# Design review: a minibinder against L-2,4-diaminobutyric acid acetyltransferase

The starting design is a 63-residue minibinder that lays two helices against bacterial L-2,4-diaminobutyric acid acetyltransferase, covering a target helix and nearby loops.

Target sequence: MFRHPSIQDAPKIWRLVKESGILDLNSTYCYLILCKHFADTCLIADDNNELLAFVTGYRLPASQNSLFIWQIAVAEQARGRGLALSALKELLRRNAHHNVSFLETTVSPSNTASRALFMSLARDLNTELVEMPGFDESLFPTGNHESEPFIRLGPFDVKNLR

Starting binder sequence: SDRMNRQILKLAEQSLRRARAGQGVSKAQLYAMLDVLDDEAREDGMTPELRKAIEQIREILNQ

Modelled complex:
């Protein structure tokens, strides 16, 4: 079910992001780079070559014990199965050997479901969730993008994750 | 924690208010919230408040 992506997965991830209508759509080239060079910090749920869910992210270059989560999505046919939370937990387990003890992401104010998802993860990690100012609306040139506050979980020990 | 559980319920109630007001809450967002609430029930047990939130989200999704 869960595996790290390869470059062949990048078009499928791109299509899922486009179909979501919610997530910022990056270039296919961006997803190719993520799948080629950051595969270990990305995860997909795959069933018979059908993409059910994905997580993209990377370890912060200046703080290698911190994992940044860029995008998460679950395909329409795979909803109602807890795949987003399960994928995050699995990605953390697969990166335990890098001593990851913090997780960061951004969640727009209107995206209450994602905020609740990371609160659930913080509970399962037995850690605190801290919200901080992030990317202000003015940094988005089109003018129709919400701010992106930072959320940080940690410190945690992945060994305590069930 | 109890604080996190209360905050999760508050977010669910916010989602419900927005959905009832027609304020741009997608089915995808409602299903995602439902998954979080189901996980909460599994980890800490079903409370009357949690049951009510789950039932109300399911009603919207079925209509």
């Amino acid at each position: 079910m869960f595996r790290h992506p390869s470059i062949q997965d990048a078009p499928k991830i791109w299509r899922l992001v486009k179909e979501s209508g919610i997530l910022d759509l990056n270039s296919t080239y961006c997803y190719l780079i993520l799948c080629k060079h950051f595969a270990d910090t990305c995860l997909i749920a795959d069933d018979n070559n059908e993409l059910l869910a994905f997580v993209t992210g990377y370890r912060l270059p200046a703080s290698q014990n911190s994992l940044f989560i860029w995008q998460i999505a679950v395909a329409e046919q795979a909803r109602g199965r807890g795949l987003a939370l399960s994928a995050l937990k699995e990605l953390l387990r697969r990166n335990a050997h890098h001593n990851v003890s913090f997780l960061e992401t951004t969640v727009s104010p209107s995206n209450t479901a994602s905020r609740a998802l990371f609160m659930s993860l913080a509970r399962d990690l037995n850690t605190e969730l801290v919200e901080m100012p992030g990317f202000d609306e003015s940094l988005f040139p089109t003018g129709n993008h919400e701010s992106e506050p930072f959320i940080r979980l940690g410190p945690f020990d992945v060994k305590n994750l069930r | 924690s109890d604080r996190m559980n209360r905050q999760i319920l508050k977010l669910a109630e916010q989602s419900l208010r927005r959905a009832r007001a027609g304020q741009g809450v997608s089915k995808a967002q409602l299903y995602a919230m439902l998954d979080v609430l189901d996980d909460e029930a599994r980890e800490d047990g079903m409370t009357p408040e949690l049951r009510k939130a789950i039932e109300q989200i399911r009603e919207i999704l079925n209509q």

From the binder's first helix, Met4, Gln7, Ile8 and Leu11 gather around target Met119, while Ser15 and Arg18 hydrogen-bond to target Thr112 and the Ser110 backbone, respectively. From the second helix, Met33 and Val36 cover target Ala116, Tyr31 and Asp35 meet the target's Arg79–Gly82 loop, and Glu40 and Glu43 form salt bridges with target Arg123 and Arg162.

All structures and outcomes here are computed, so they are plausible expectations that no experiment has checked.

## 1. Leu11Met

Leu11Met reduces predicted binding. Leu11, in the first helix, rests against target Thr112, Arg115, Ala116 and Met119, whereas the mutant cannot be placed reliably on the target. Branched leucine probably fits this patch better than the more flexible methionine.

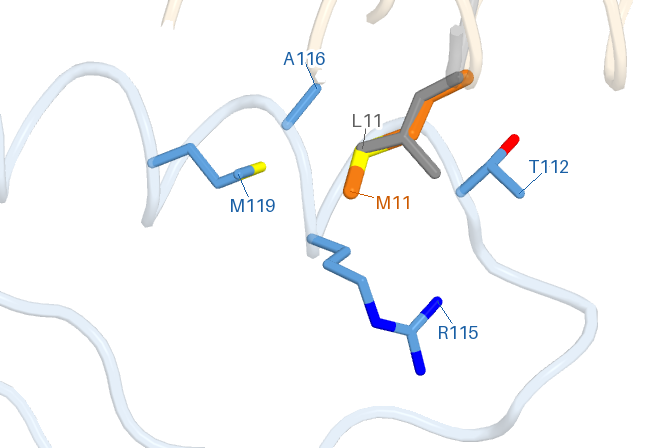
Leu11Met beside target Thr112, Arg115, Ala116 and Met119, with the old side chain gray, the new one orange and target residues blue. These views use one predicted model apiece and draw its polar contacts as dashes; some don't hold up in repeat predictions, and the text doesn't count them.

## 2. Ala28Arg

The Ala28Arg mutant is a poorer predicted binder. Ala28, early in the second helix, grazes target Ile22 and Arg79, and with arginine the binding mode becomes uncertain. Crowding or repulsion from target Arg79 may be responsible.

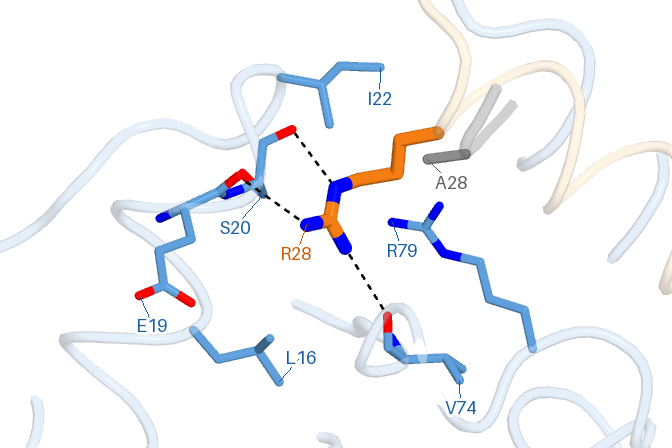
Ala28Arg with nearby target residues, including Glu19, Ile22 and Arg79.

## 3. Ser15Leu

Ser15Leu improves predicted binding and enters the baseline. This first-helix position trades a hydrogen bond to target Thr112 for a glancing contact, and binder Gln14 stops packing against that threonine. These contacts do not explain the gain.

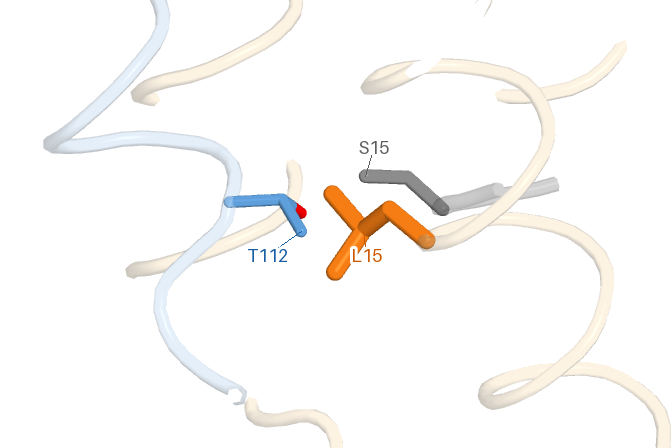
Ser15Leu beside target Thr112.

## 4. Asp35Glu

Asp35Glu is predicted to destabilize the complex. In the baseline, Asp35 lies against target Gly80 and hydrogen-bonds to its backbone. Glutamate keeps these interactions and adds a bond to the target Gly82 backbone. Ordering the longer side chain may cost more than that bond returns.

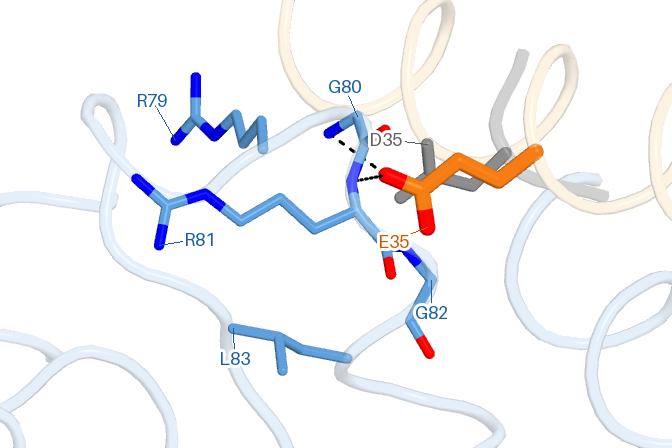
Asp35Glu beside the target stretch from Arg79 to Leu83.

## 5. Leu15Ala

With Leu15Ala, predicted binding is reduced, so leucine stays. Both side chains only brush target Thr112, and binder Gln14 regains its packing there. Alanine also favors helices, so leucine's advantage may come from its larger nonpolar surface.

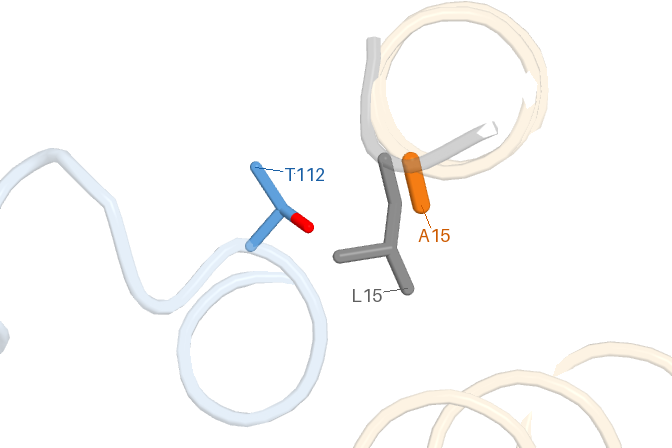
Leu15Ala beside target Thr112.

## 6. Met33Asp

Met33Asp gives a far poorer predicted binder. Met33 reaches from the second helix across target Thr112, Ala113 and Ala116, and no dependable arrangement of the complex emerges with aspartate. The edit probably removes nonpolar packing and puts a charge where it has no partner.

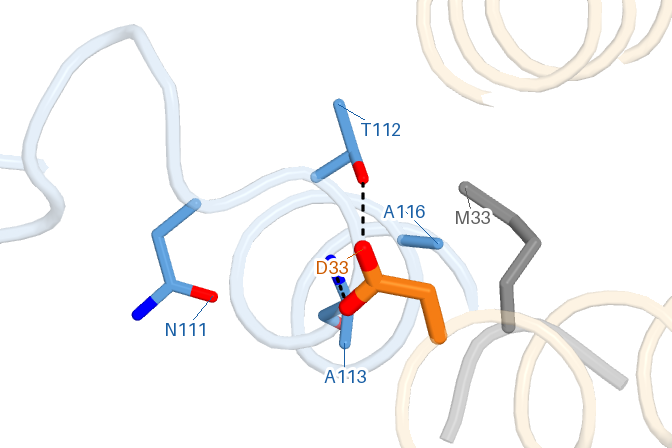
Met33Asp with target Asn111, Thr112, Ala113 and Ala116.

## 7. Arg42Leu

Arg42Leu reduces predicted binding. Neither side chain at this second-helix position holds a lasting contact with the target, so the interface offers no direct explanation. Arginine may help by offsetting the binder's nearby acidic residues.

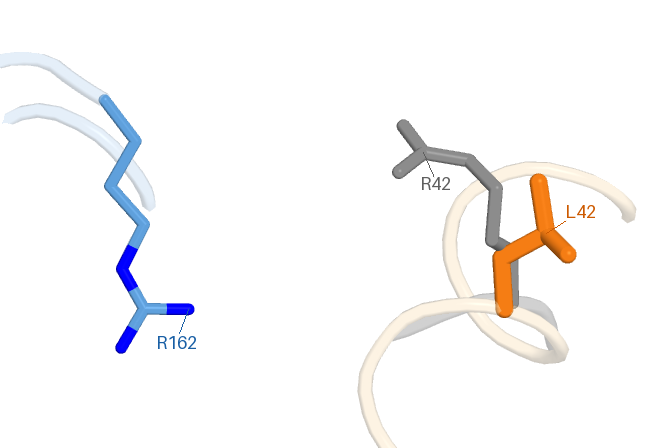
Arg42Leu with target Arg162.

## 8. Met33Tyr

Met33Tyr is predicted to destabilize the complex greatly. Methionine's fit over target Thr112, Ala113 and Ala116 gives way to an uncertain placement of the binder. Together with the aspartate mutant, this suggests that the site needs a pliable nonpolar chain and accommodates neither an acid nor a bulky ring.

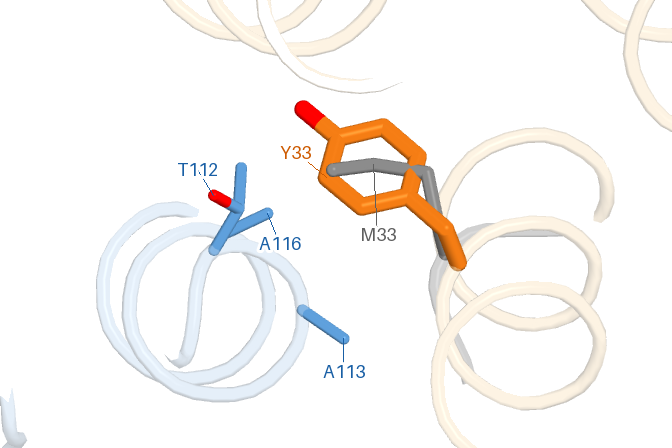
Met33Tyr with target Thr112, Ala113 and Ala116.

## 9. Asp38Arg

Asp38Arg gives a far better predicted binder and joins Leu15 in the baseline. Asp38, in the second helix, has no persistent target contact, and arginine only skims target Gly80. Elsewhere, binder Gln14 settles against target Thr112, binder Ala28 packs against target Arg79, and binder Asp35 shifts its hydrogen bond from the target Gly80 backbone to that of Gly82. Reversing a charge in this acidic stretch may seat the whole binder better.

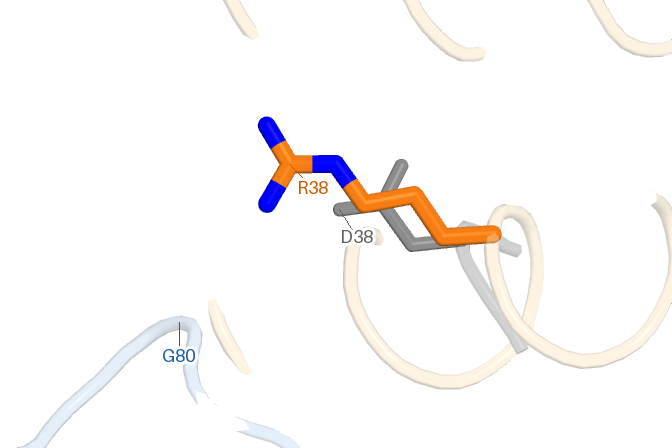
Asp38Arg beside target Gly80.

## 10. Glu13Gln

Glu13Gln leaves predicted binding essentially unchanged and is not kept. Neither residue at this first-helix position engages the target consistently. Binder Gln14 loses its packing against target Thr112 at no evident cost.

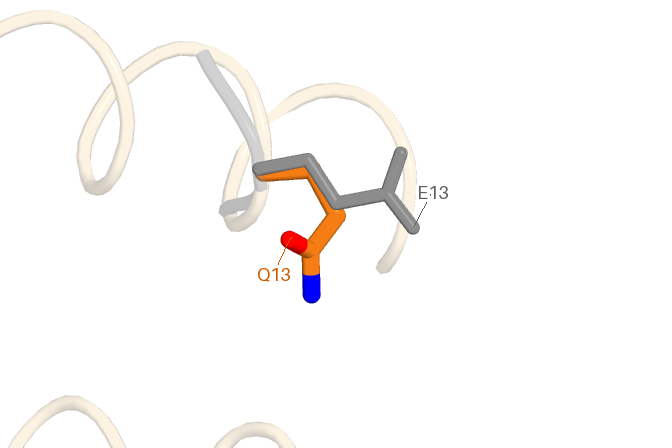
Glu13Gln, with no target residue near enough to be drawn.

## 11. Ala32Gln

Ala32Gln is predicted to stabilize the complex and is carried forward. Ala32, in the second helix, scarcely reaches target Ala113, while glutamine lies against both Ala113 and Leu117. Binder Val36 gives up its own contact with that leucine. The longer side chain probably fills space that alanine leaves open.

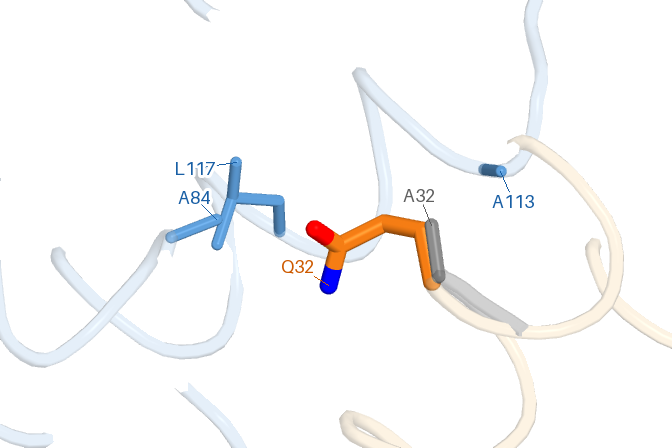
Ala32Gln with target Ala84, Ala113 and Leu117.

## 12. Glu43Lys

With Glu43Lys, predicted binding is about the same, and the baseline stands. Glu43, late in the second helix, rests against target Arg123 and pairs with Arg162, but sits near the target's acidic Asp124. Lysine instead pairs with Asp124 and approaches the target's basic Lys89. Each charge meets both attraction and repulsion, which may explain the tie.

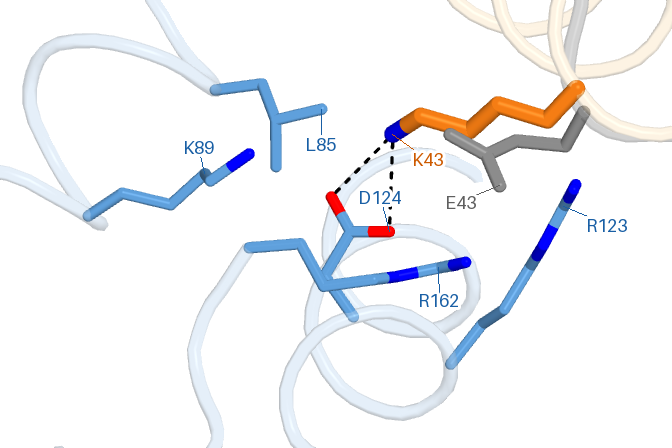
Glu43Lys among target Leu85, Lys89, Arg123, Asp124 and Arg162.

## 13. Met4Phe

The Met4Phe mutant is a comparable predicted binder and is not adopted. Met4, early in the first helix, contacts target Met119 and Arg123, and phenylalanine adds Ser120. Meanwhile, binder Gln29 loses its packing against target Ile22, possibly offsetting any gain.

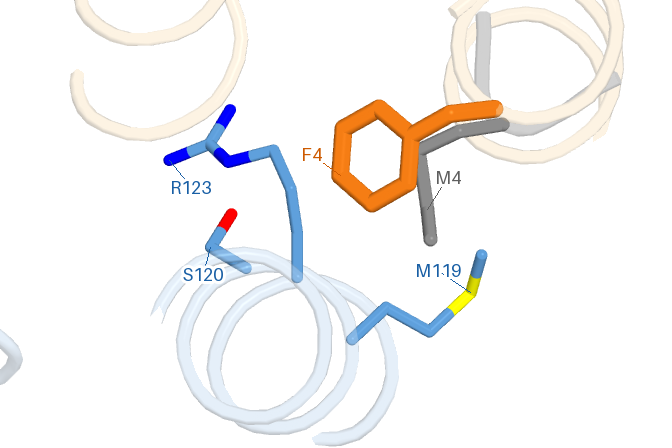
Met4Phe with target Met119, Ser120 and Arg123.

## 14. Gln14Ser

Gln14Ser makes no clear difference to predicted binding, so glutamine remains. Gln14 leans on target Thr112, which the shorter serine hardly reaches. This contact comes and goes across the mutants and appears dispensable.

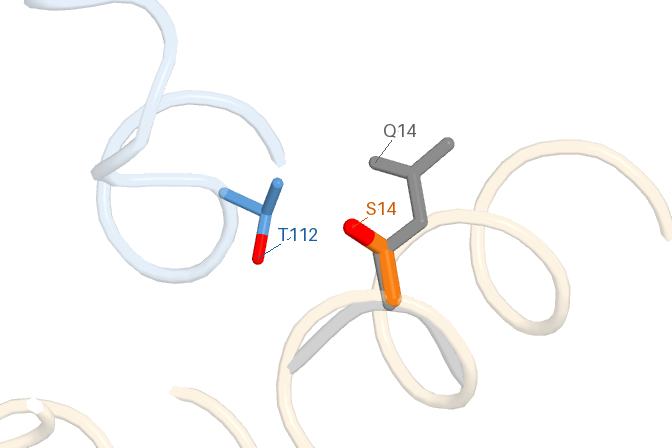
Gln14Ser beside target Thr112.

## 15. Gln7Glu

Gln7Glu is predicted neither to stabilize nor to destabilize the complex, and the baseline holds. Both side chains lie against target Met119 from the first helix, suggesting that their shared shape matters more than charge.

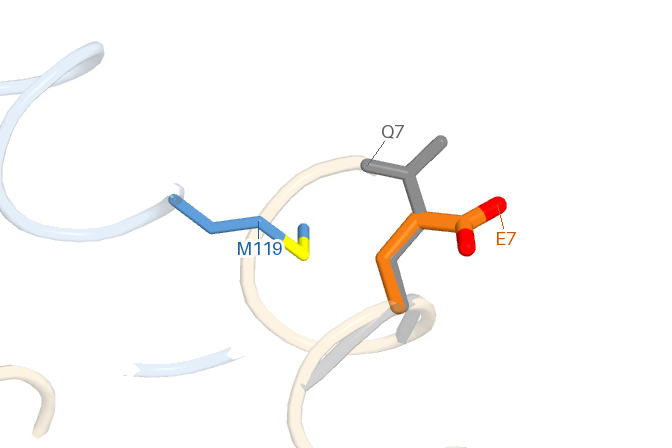
Gln7Glu beside target Met119.

## 16. Gln29His

Gln29His leaves predicted binding effectively unchanged and is not retained. Gln29, in the second helix, spans target Ile22 and Ala113, while histidine keeps only Ile22. Binder Gln32 and Met33 also cover target Ala113, which may make the lost contact redundant.

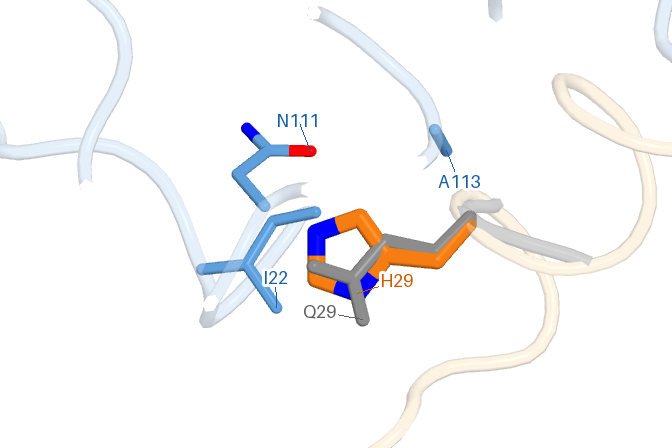
Gln29His with target Ile22, Asn111 and Ala113.

## The final design

The best design carries Ser15Leu+Ala32Gln+Asp38Arg. It is a far better predicted binder than the starting design, and its interface is modelled with confidence.

Final binder sequence: SDRMNRQILKLAEQLLRRARAGQGVSKAQLYQMLDVLRDEAREDGMTPELRKAIEQIREILNQ

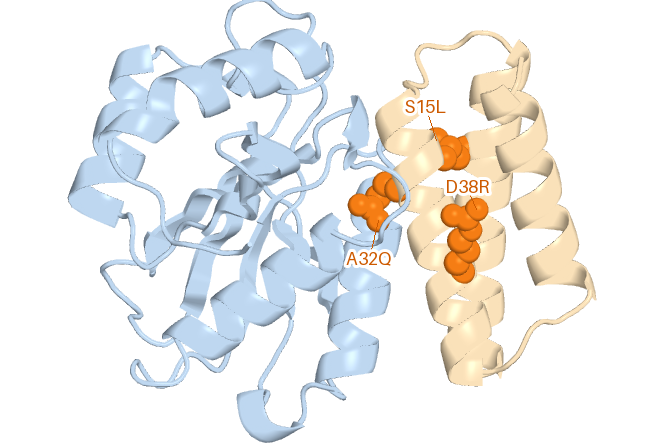
The final complex, with the target pale blue, the binder pale orange and the side chains that differ from the start as orange spheres.

## What this target wants

The predictions favor well-fitted aliphatic side chains over the target helix from Thr112 to Met119. Binder Leu11 and Met33 appear to carry this core, and Gln32 extends it to target Leu117. At the target's glycine-rich loop, the shorter Asp35 is preferred to glutamate. Binder Ile8, Arg18, Tyr31 and Val36 also make contacts, and Asp39 and Glu40 pair with target Arg123, but no mutant tests them.

Positions with little direct contact matter too: the predictions prefer leucine at binder position 15, arginine at 42 and, strongly, arginine at 38. Positions 4, 7, 13, 14, 29 and 43 each tolerate the alternative tried.

The predictions argue most strongly against an acid or a bulky ring at binder position 33, and also against methionine at 11 and arginine in place of the small Ala28. An added contact alone does not ensure better predicted binding.